Replacements in a minibinder against a flavodoxin-like protein

The target is a flavodoxin-like domain-containing protein from the bacterial candidate phyla. Its site is made mostly of loops, with a few strand and helix residues, and presents several aromatic side chains alongside polar and charged ones.

Target sequence: MNILIVYYSLTNVTKNVVEIFKENLSKKHSVSLFELKTEPEFKNNNIKKDFKIVGLPDIKGFDIVLVGGPVWAFGADFPILKFLESVENVKGKEFILFVTMAFPFKWMGGSRALSMMEKFLKEKDGKVLQKFCINRMFKNVEKEAKKISENIISLIKT

Starting minibinder, 84 residues: NKKAKKILRAMLKYADYLEFFGKFKKKIKAHKKRVRRVLKSDDPASKVKRVAKKLKALQRQVEDAEIGDGEYSEEAKEAFKKFQ

Here is the predicted structure of the unmutated complex.
């Protein structure tokens, strides 16, 4: 299958997860990555809602699209939400959602972040196959990313 | 047992995160004391669900104060950078 991973990463935690996803999914599938970039960049502690995404990925040519980023405060990060608000060719497309978080339980922001992301896709008639939280407090992130990639391989065989 | 204490310690760290936002500090500090008392009790596991429910309620109050008009405060922006 032809897989796209669209992600945003502020501190490399999400980027490291995505690199493990690419490594493991590429054993069976064609995997492309797209990192969302913002203008202005948020890396200088300049986190604002007034920003632009520099370039948008075209999802039309992909069978499955993974979308993920960090939990910011109590929800999904702003770049991911702006991407999901603007993305086209969603109708009938299959998605897998993931978030990275510092705290161990989904109610500490993960569930709300995933729900916010899913709402945009379902309003556009996208199909959300599965949702994942990856926490850094109780889990080894690398082991969790490998485990999730195995679950994804199993899920998309059918 | 050991799993219950691990969960309660995670709740204390999450309460520190909520307190960093600067709102509801007295309520959060009071709840941290309650969680510490449960940690030292004879049967922490029996009380984990109740203290988690109270922490969820505090999290909701902080969230509503921070996201009210769709803009995160400067403290919230610093919080998710520090705790990412």
């Amino acid at each position: 299958m032809n897989i796209l991973i669209v992600y945003y990463s502020l501190t490399n935690v999400t980027k490291n997860v995505v690199e493990i996803f690419k490594e493991n999914l590429s054993k069976k599938h064609s995997v492309s990555l797209f990192e969302l970039k913002t203008e202005p960049e948020f890396k200088n502690n300049n986190i604002k809602k007034d920003f632009k995404i520099v370039g948008l990925p075209d999802i039309k040519g992909f069978d499955i699209v993974l979308v993920g980023g960090p939990v910011w405060a109590f929800g999904a990060d702003f770049p991911i939400l702006k991407f999901l608000e603007s993305v086209e060719n969603v109708k009938g497309k299959e998605f897998i959602l993931f978030v990275t978080m510092a705290f161990p339980f989904k109610w500490m922001g993960g569930s709300r972040a995933l729900s916010m992301m899913e709402k945009f896709l379902k309003e556009k008639d996208g199909k959300v196959l599965q949702k994942f939280c990856i926490n850094r407090m109780f889990k080894n992130v690398e082991k969790e990313a490998k485990k999730i990639s195995e679950n994804i391989i199993s899920l998309i065989k059918t | 047992n050991k799993k219950a204490k691990k969960i309660l310690r995670a709740m204390l760290k999450y309460a520190d995160y909520l307190e960093f936002f600067g709102k509801f500090k007295k309520k959060i500090k009071a709840h941290k004391k309650r969680v510490r008392r449960v940690l030292k009790s004879d049967d922490p596991a029996s009380k984990v669900k109740r203290v988690a429910k109270k922490l969820k309620a505090l999290q909701r109050q902080v969230e509503d104060a921070e996201i009210g008009d769709g803009e995160y405060s400067e403290e919230a922006k610093e919080a998710f950078k520090k705790f990412q």

In the starting model, binder helix 1 lies across target Phe74, Phe103, Phe105, Trp107 and Phe138. Helix 3 meets target Phe74, Trp107 and Arg112, and helix 4 reaches target Ile47, Trp72 and Ala73. All structures are computed, and each effect comes from comparing predicted complexes, with nothing measured. Each mutant is judged against the parent sequence, meaning the best design at that point.

1. F80I, in helix 4, is predicted to stabilize the complex greatly. Binder Phe80 rests against target Ile47, Trp72 and Ala73, and Ile80 keeps the same partners, so the smaller, branched side chain may simply fit this hydrophobic spot better. Elsewhere, binder Glu71 gains contact with target Lys48 and a hydrogen bond to the Lys49 backbone, while binder Ile67, Lys81 and Gln84 lose interactions. F80I enters the parent sequence.

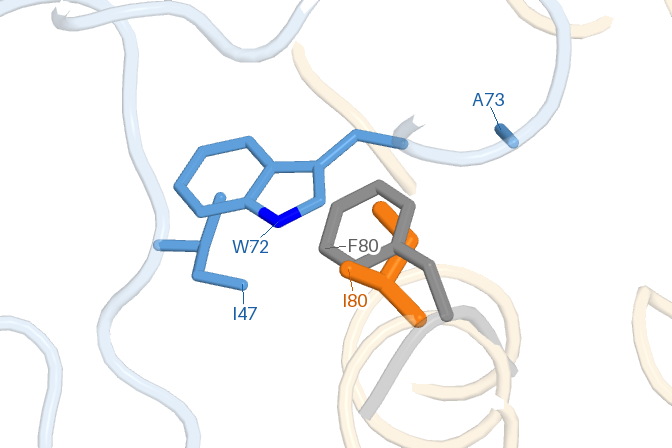
F80I beside target Ile47, Trp72 and Ala73, with the old side chain in gray, the new one in orange and target residues in blue. In every panel, a dashed line is a polar contact in that particular model; some don't hold up in repeat predictions, and the text doesn't count them.

2. For K56L, in helix 3, the predicted effect is strongly negative. Both lysine and leucine lie against target Trp107, but binder Tyr14 loses its contact with that ring, and binder Glu71 loses its hydrogen bond to the target Lys49 backbone. The branched leucine may disturb how the helices share the tryptophan. Lys56 stays.

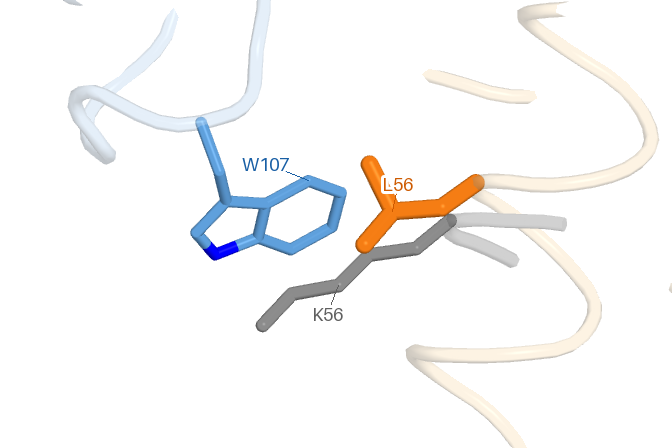
K56L next to target Trp107.

3. I80H is predicted to destabilize the complex by a large margin. Histidine still reaches target Ile47 and Trp72 but no longer Ala73, and binder Lys77 loses its hydrogen bond to the target Ile47 backbone. A polar ring is probably a poor match for these nonpolar neighbours. The parent sequence keeps Ile80.

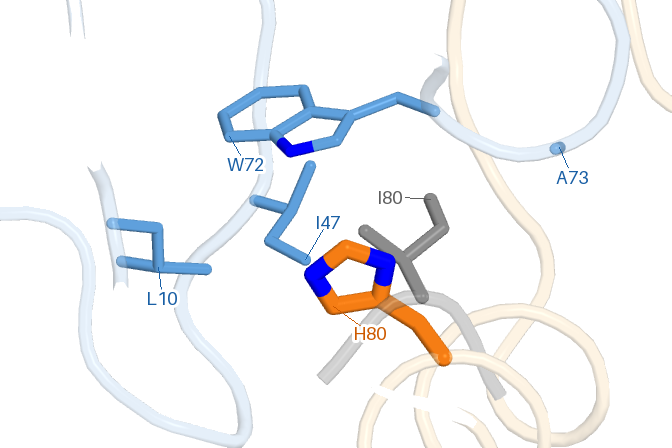
I80H among target Leu10, Ile47, Trp72 and Ala73.

4. G70A and E78R together have a negative predicted effect. In the loop before helix 4, the backbone of binder Gly70 hydrogen-bonds to target Lys49, which Ala70 only grazes, although the binder Asp69 backbone picks up such a bond. On helix 4, Glu78 touches and hydrogen-bonds to target Asn45, whereas Arg78 finds no lasting partner. Either replacement could be responsible, and neither is kept.

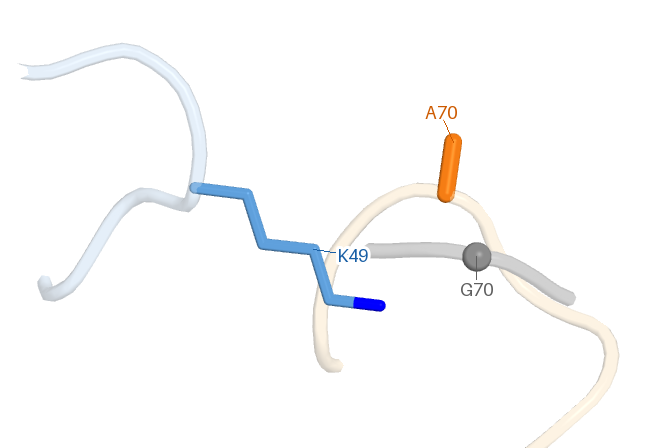
G70A near target Lys49.

5. Y72R, in the same loop, is predicted to destabilize the complex. Binder Tyr72 sits against target Ala73 and Phe78, and arginine retains only Phe78. The adjacent binder Glu71 also comes away from target Lys48 and Lys49. A flexible, charged chain probably covers this nonpolar patch less well than a ring does. The mutant is set aside.

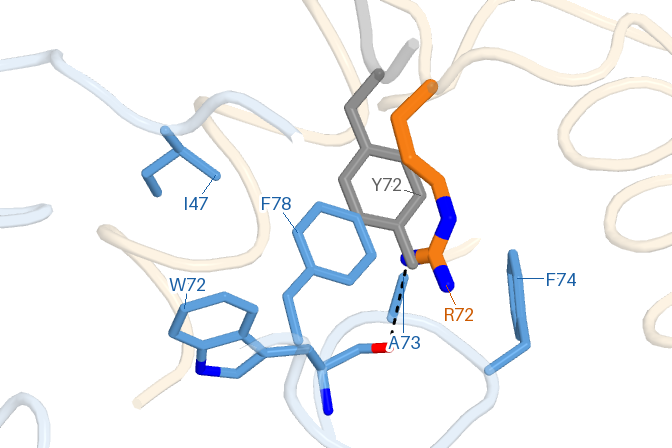
Y72R with target Ile47, Trp72, Ala73, Phe74 and Phe78.

6. The mutant carrying Y14F and E71S has a strongly negative predicted effect. On helix 1, Phe14 keeps the tyrosine's contacts with target Phe103, Trp107 and Met108. In the loop, Ser71 gives up the glutamate's contacts with target Lys48 and Lys49, including the backbone hydrogen bond. That loss is the visible change, but a cost from removing the tyrosine hydroxyl cannot be excluded. Both replacements are dropped.

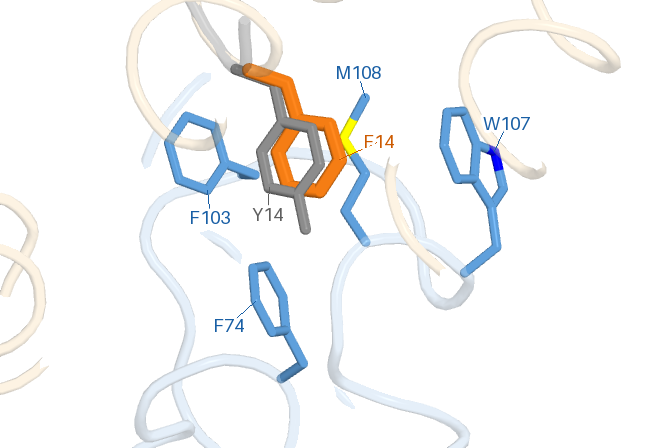
Y14F amid target Phe74, Phe103, Trp107 and Met108.

7. F83Y, at the end of helix 4, is predicted to stabilize the complex. The ring stays on target Phe103 and now also meets Ala102, while binder Lys81 gains contact with target Leu10. Tyrosine preserves the aromatic packing and may seat the helix end more closely against the target. F83Y is carried forward.

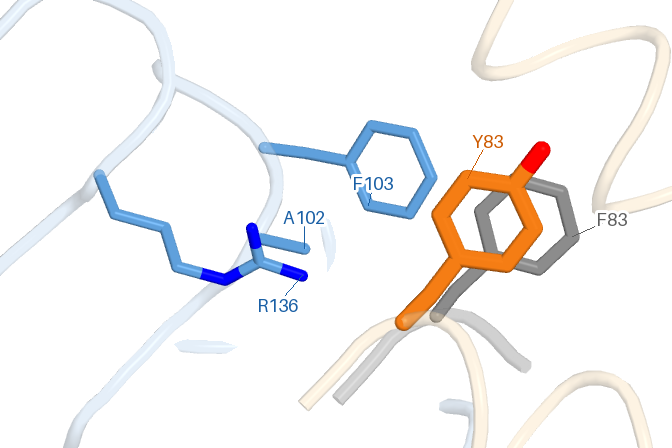
F83Y alongside target Ala102, Phe103 and Arg136.

8. With M11H and K77Q, the predicted effect is positive. Position 11 of helix 1 remains peripheral: methionine brushes target Met108, and histidine brushes Phe105, Trp107 and Met108. On helix 4, Gln77 keeps the lysine's contact with target Ile47 and the hydrogen bond to its backbone, and trades contact with Asn45 for contact and a hydrogen bond with Asn46. Binder Lys81 also reaches target Ile47 and the Phe42 backbone. An amide, able to donate and accept hydrogen bonds, plausibly suits this asparagine-rich loop, but the replacements are not tested separately. Both join the parent sequence.

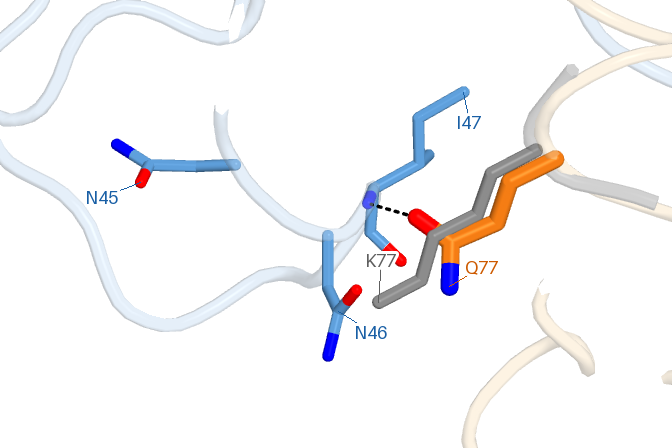
K77Q by target Asn45, Asn46 and Ile47.

9. E74P is predicted to destabilize the complex severely. Neither glutamate nor proline at this helix 4 position makes lasting contact with the target, so contacts do not explain the result. Proline restricts the backbone and might alter how the helix leaves the preceding loop. Glu74 is retained.

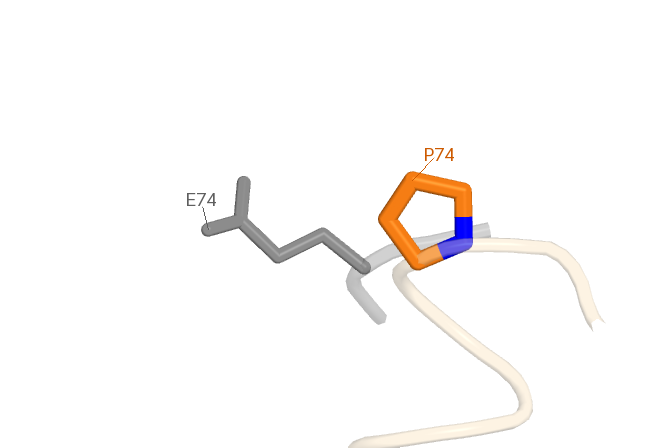
E74P on the binder, with no target residue near enough to be drawn.

10. E63I and E66L, both in helix 3, are together predicted to stabilize the complex. Ile63 remains against target Phe74 and Arg112 but cannot form the glutamate's salt bridge to the arginine. Leu66 reaches target Phe74, where Glu66 has no persistent contact in the parent sequence, and binder Gln59 leaves that ring. A more hydrophobic surrounding for the phenylalanine may outweigh the lost charge pair, though each replacement's share is unknown. Both are adopted.

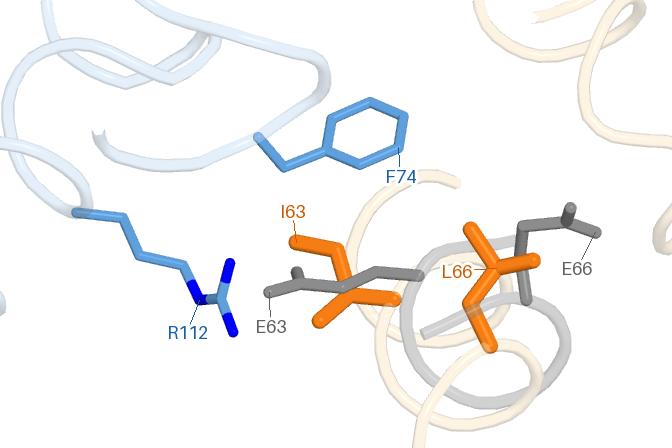
E63I and E66L with target Phe74 and Arg112.

11. For K56G, the predicted effect is about neutral. Glycine hardly reaches target Trp107, against which the lysine rests, and binder Gln59 regains target Phe74. The lysine's packing thus appears dispensable, which suggests that the penalty in mutant 2 comes from accommodating leucine. The parent sequence is unchanged.

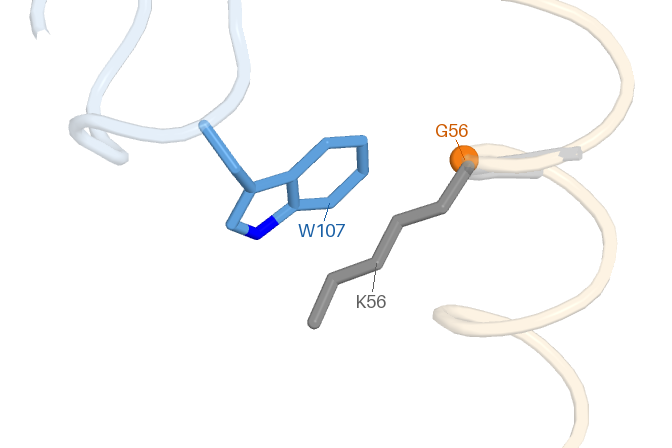
K56G next to target Trp107.

12. Combining A10F with Q77F is predicted to destabilize the complex greatly. On helix 1, Phe10 adds target Met137 to the alanine's partners, Pro104 and Phe138. Phe77 spreads over target Leu10, Phe42, Lys43, Asn44 and Ile47, but forfeits the hydrogen bonds that Gln77 makes to the target backbone at Asn45, Asn46 and Ile47. Binder Leu66 loses target Phe74, and binder Gln84 loses target Leu10 and its hydrogen bond to Trp72. The added bulk probably does not repay the lost polar interactions, although either ring could be at fault. Neither is kept.

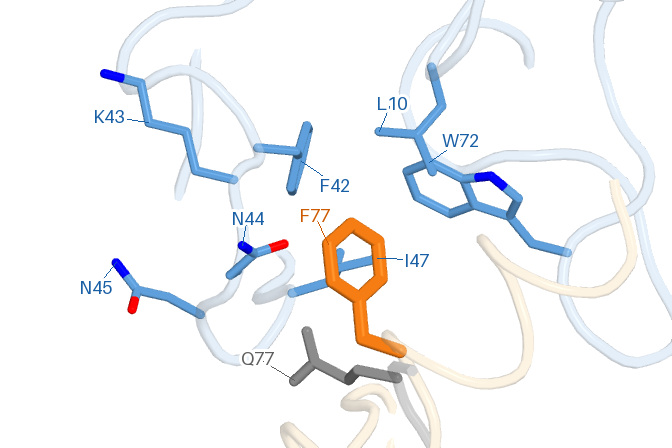
Q77F among target Leu10, Phe42, Lys43, Asn44, Asn45, Ile47 and Trp72.

13. L66Q with E71T leaves predicted stability essentially unchanged. Gln66 lacks the leucine's contact with target Phe74, and Thr71 only skims target Ile47 where Glu71 lies against Lys48. Meanwhile, the binder Gly68 backbone hydrogen-bonds to target Lys49, and binder Tyr72 gains target Ile47 and Phe78. The lost contacts may be minor, or the new ones may offset them. The parent sequence stands.

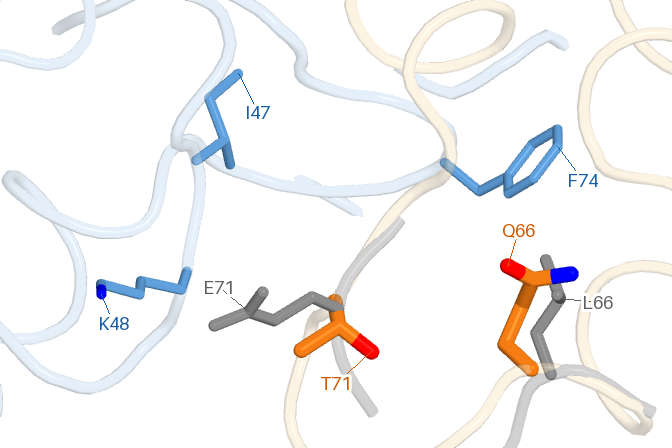
E71T and L66Q with target Ile47, Lys48 and Phe74.

14. The predicted effect of E71K plus Q84F is strongly negative. Lys71 loses the glutamate's contact with target Lys48, perhaps through repulsion between like charges. At the binder's C-terminus, Gln84 nestles against target Leu10, Thr11, Pro70 and Trp72, hydrogen-bonding to Trp72 and, through its backbone, to Arg136. Phe84 instead touches target Val71 and Trp72, with a backbone hydrogen bond to Thr11. Losing the glutamine's network is a plausible cost, but it cannot be separated from the charge reversal. Both are discarded.

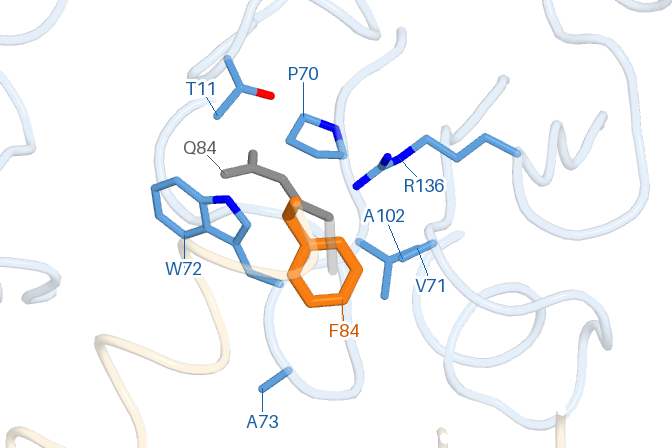
Q84F with nearby target residues including Thr11, Pro70, Val71, Trp72 and Arg136.

15. K6R and Y72F together make no appreciable difference to predicted stability. On helix 1, arginine lies against target Phe138 as lysine does. Binder Phe72 keeps target Ala73 and adds Phe78, while binder His11 settles against target Met108. Unless opposing effects cancel, the hydroxyl of binder Tyr72 contributes little. These replacements are not carried forward.

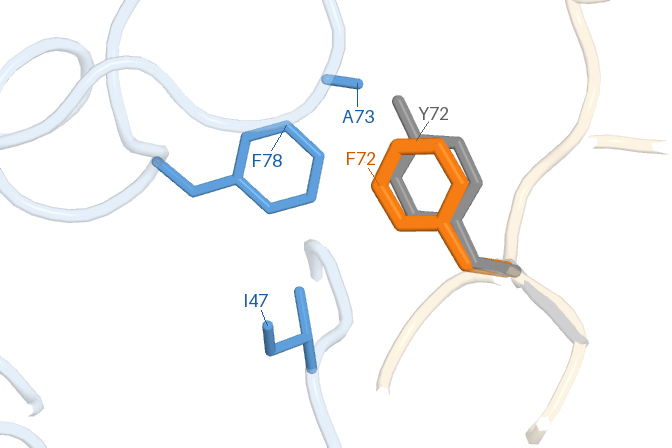
Y72F near target Ile47, Ala73 and Phe78.

16. Y72K is predicted to destabilize the complex. Lysine loses the tyrosine's contact with target Ala73 without finding another, and binder Glu71 separates from target Lys48. Taken with mutants 5 and 15, this suggests that an aromatic ring holds the binder loop against the target better than a long cationic chain does. Tyr72 stays.

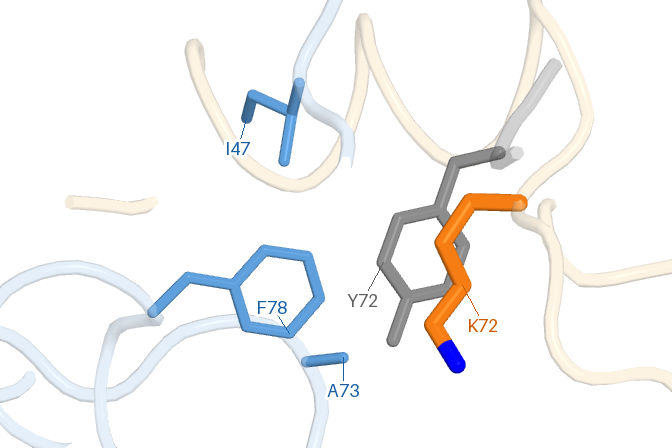
Y72K near target Ile47, Ala73 and Phe78.

The best design overall is mutant 10, which carries M11H, E63I, E66L, K77Q, F80I and F83Y. It is predicted to form a far more stable complex than the starting design, and its interface is modelled with confidence.

Final sequence: NKKAKKILRAHLKYADYLEFFGKFKKKIKAHKKRVRRVLKSDDPASKVKRVAKKLKALQRQVIDALIGDGEYSEEAQEAIKKYQ

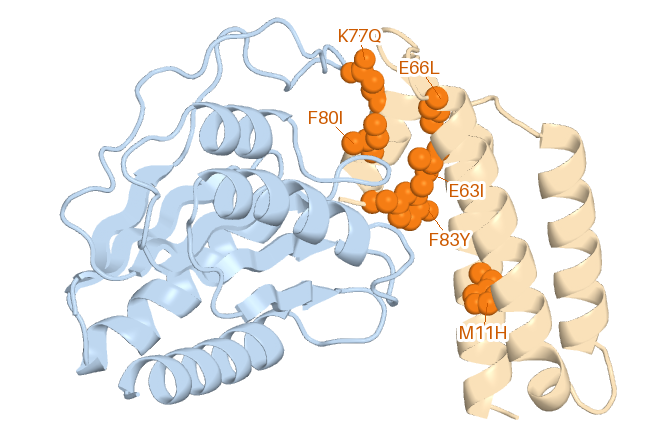
The whole final complex, with the target in pale blue, the binder in pale orange and side chains that differ from the start as orange spheres.

The predictions favor a binder that covers the target's aromatic residues with nonpolar surface. Target Phe74 is surrounded by binder Tyr14, Tyr17, Leu18, Phe21, Val62, Ile63 and Leu66. Aliphatic residues at 63 and 66 are favored as a pair over glutamates, though Leu66 appears replaceable. Binder Tyr14, Tyr17 and Tyr83 cover target Phe103, and binder Tyr14, Leu55 and Lys56 meet target Trp107. Many of these positions are not varied, so their roles rest on modelled contacts alone.

The clearest predicted preferences on the binder are isoleucine at 80, against target Trp72 and Ala73, tyrosine over phenylalanine at 83, and an aromatic ring at 72. The target's polar groups appear to want hydrogen-bonding partners, with binder Gln77 facing the backbone from Asn45 to Ile47 and binder Gln84 facing Trp72, although that evidence comes from paired replacements.

The predictions disfavor histidine or phenylalanine at binder position 80, lysine or arginine at 72, leucine at 56 and proline at 74. They also disfavor the pairs G70A with E78R, Y14F with E71S, A10F with Q77F, and E71K with Q84F. Each of those pairs gives up hydrogen bonds to the target, so the favored course is to add hydrophobic packing where it fits while keeping those bonds in place.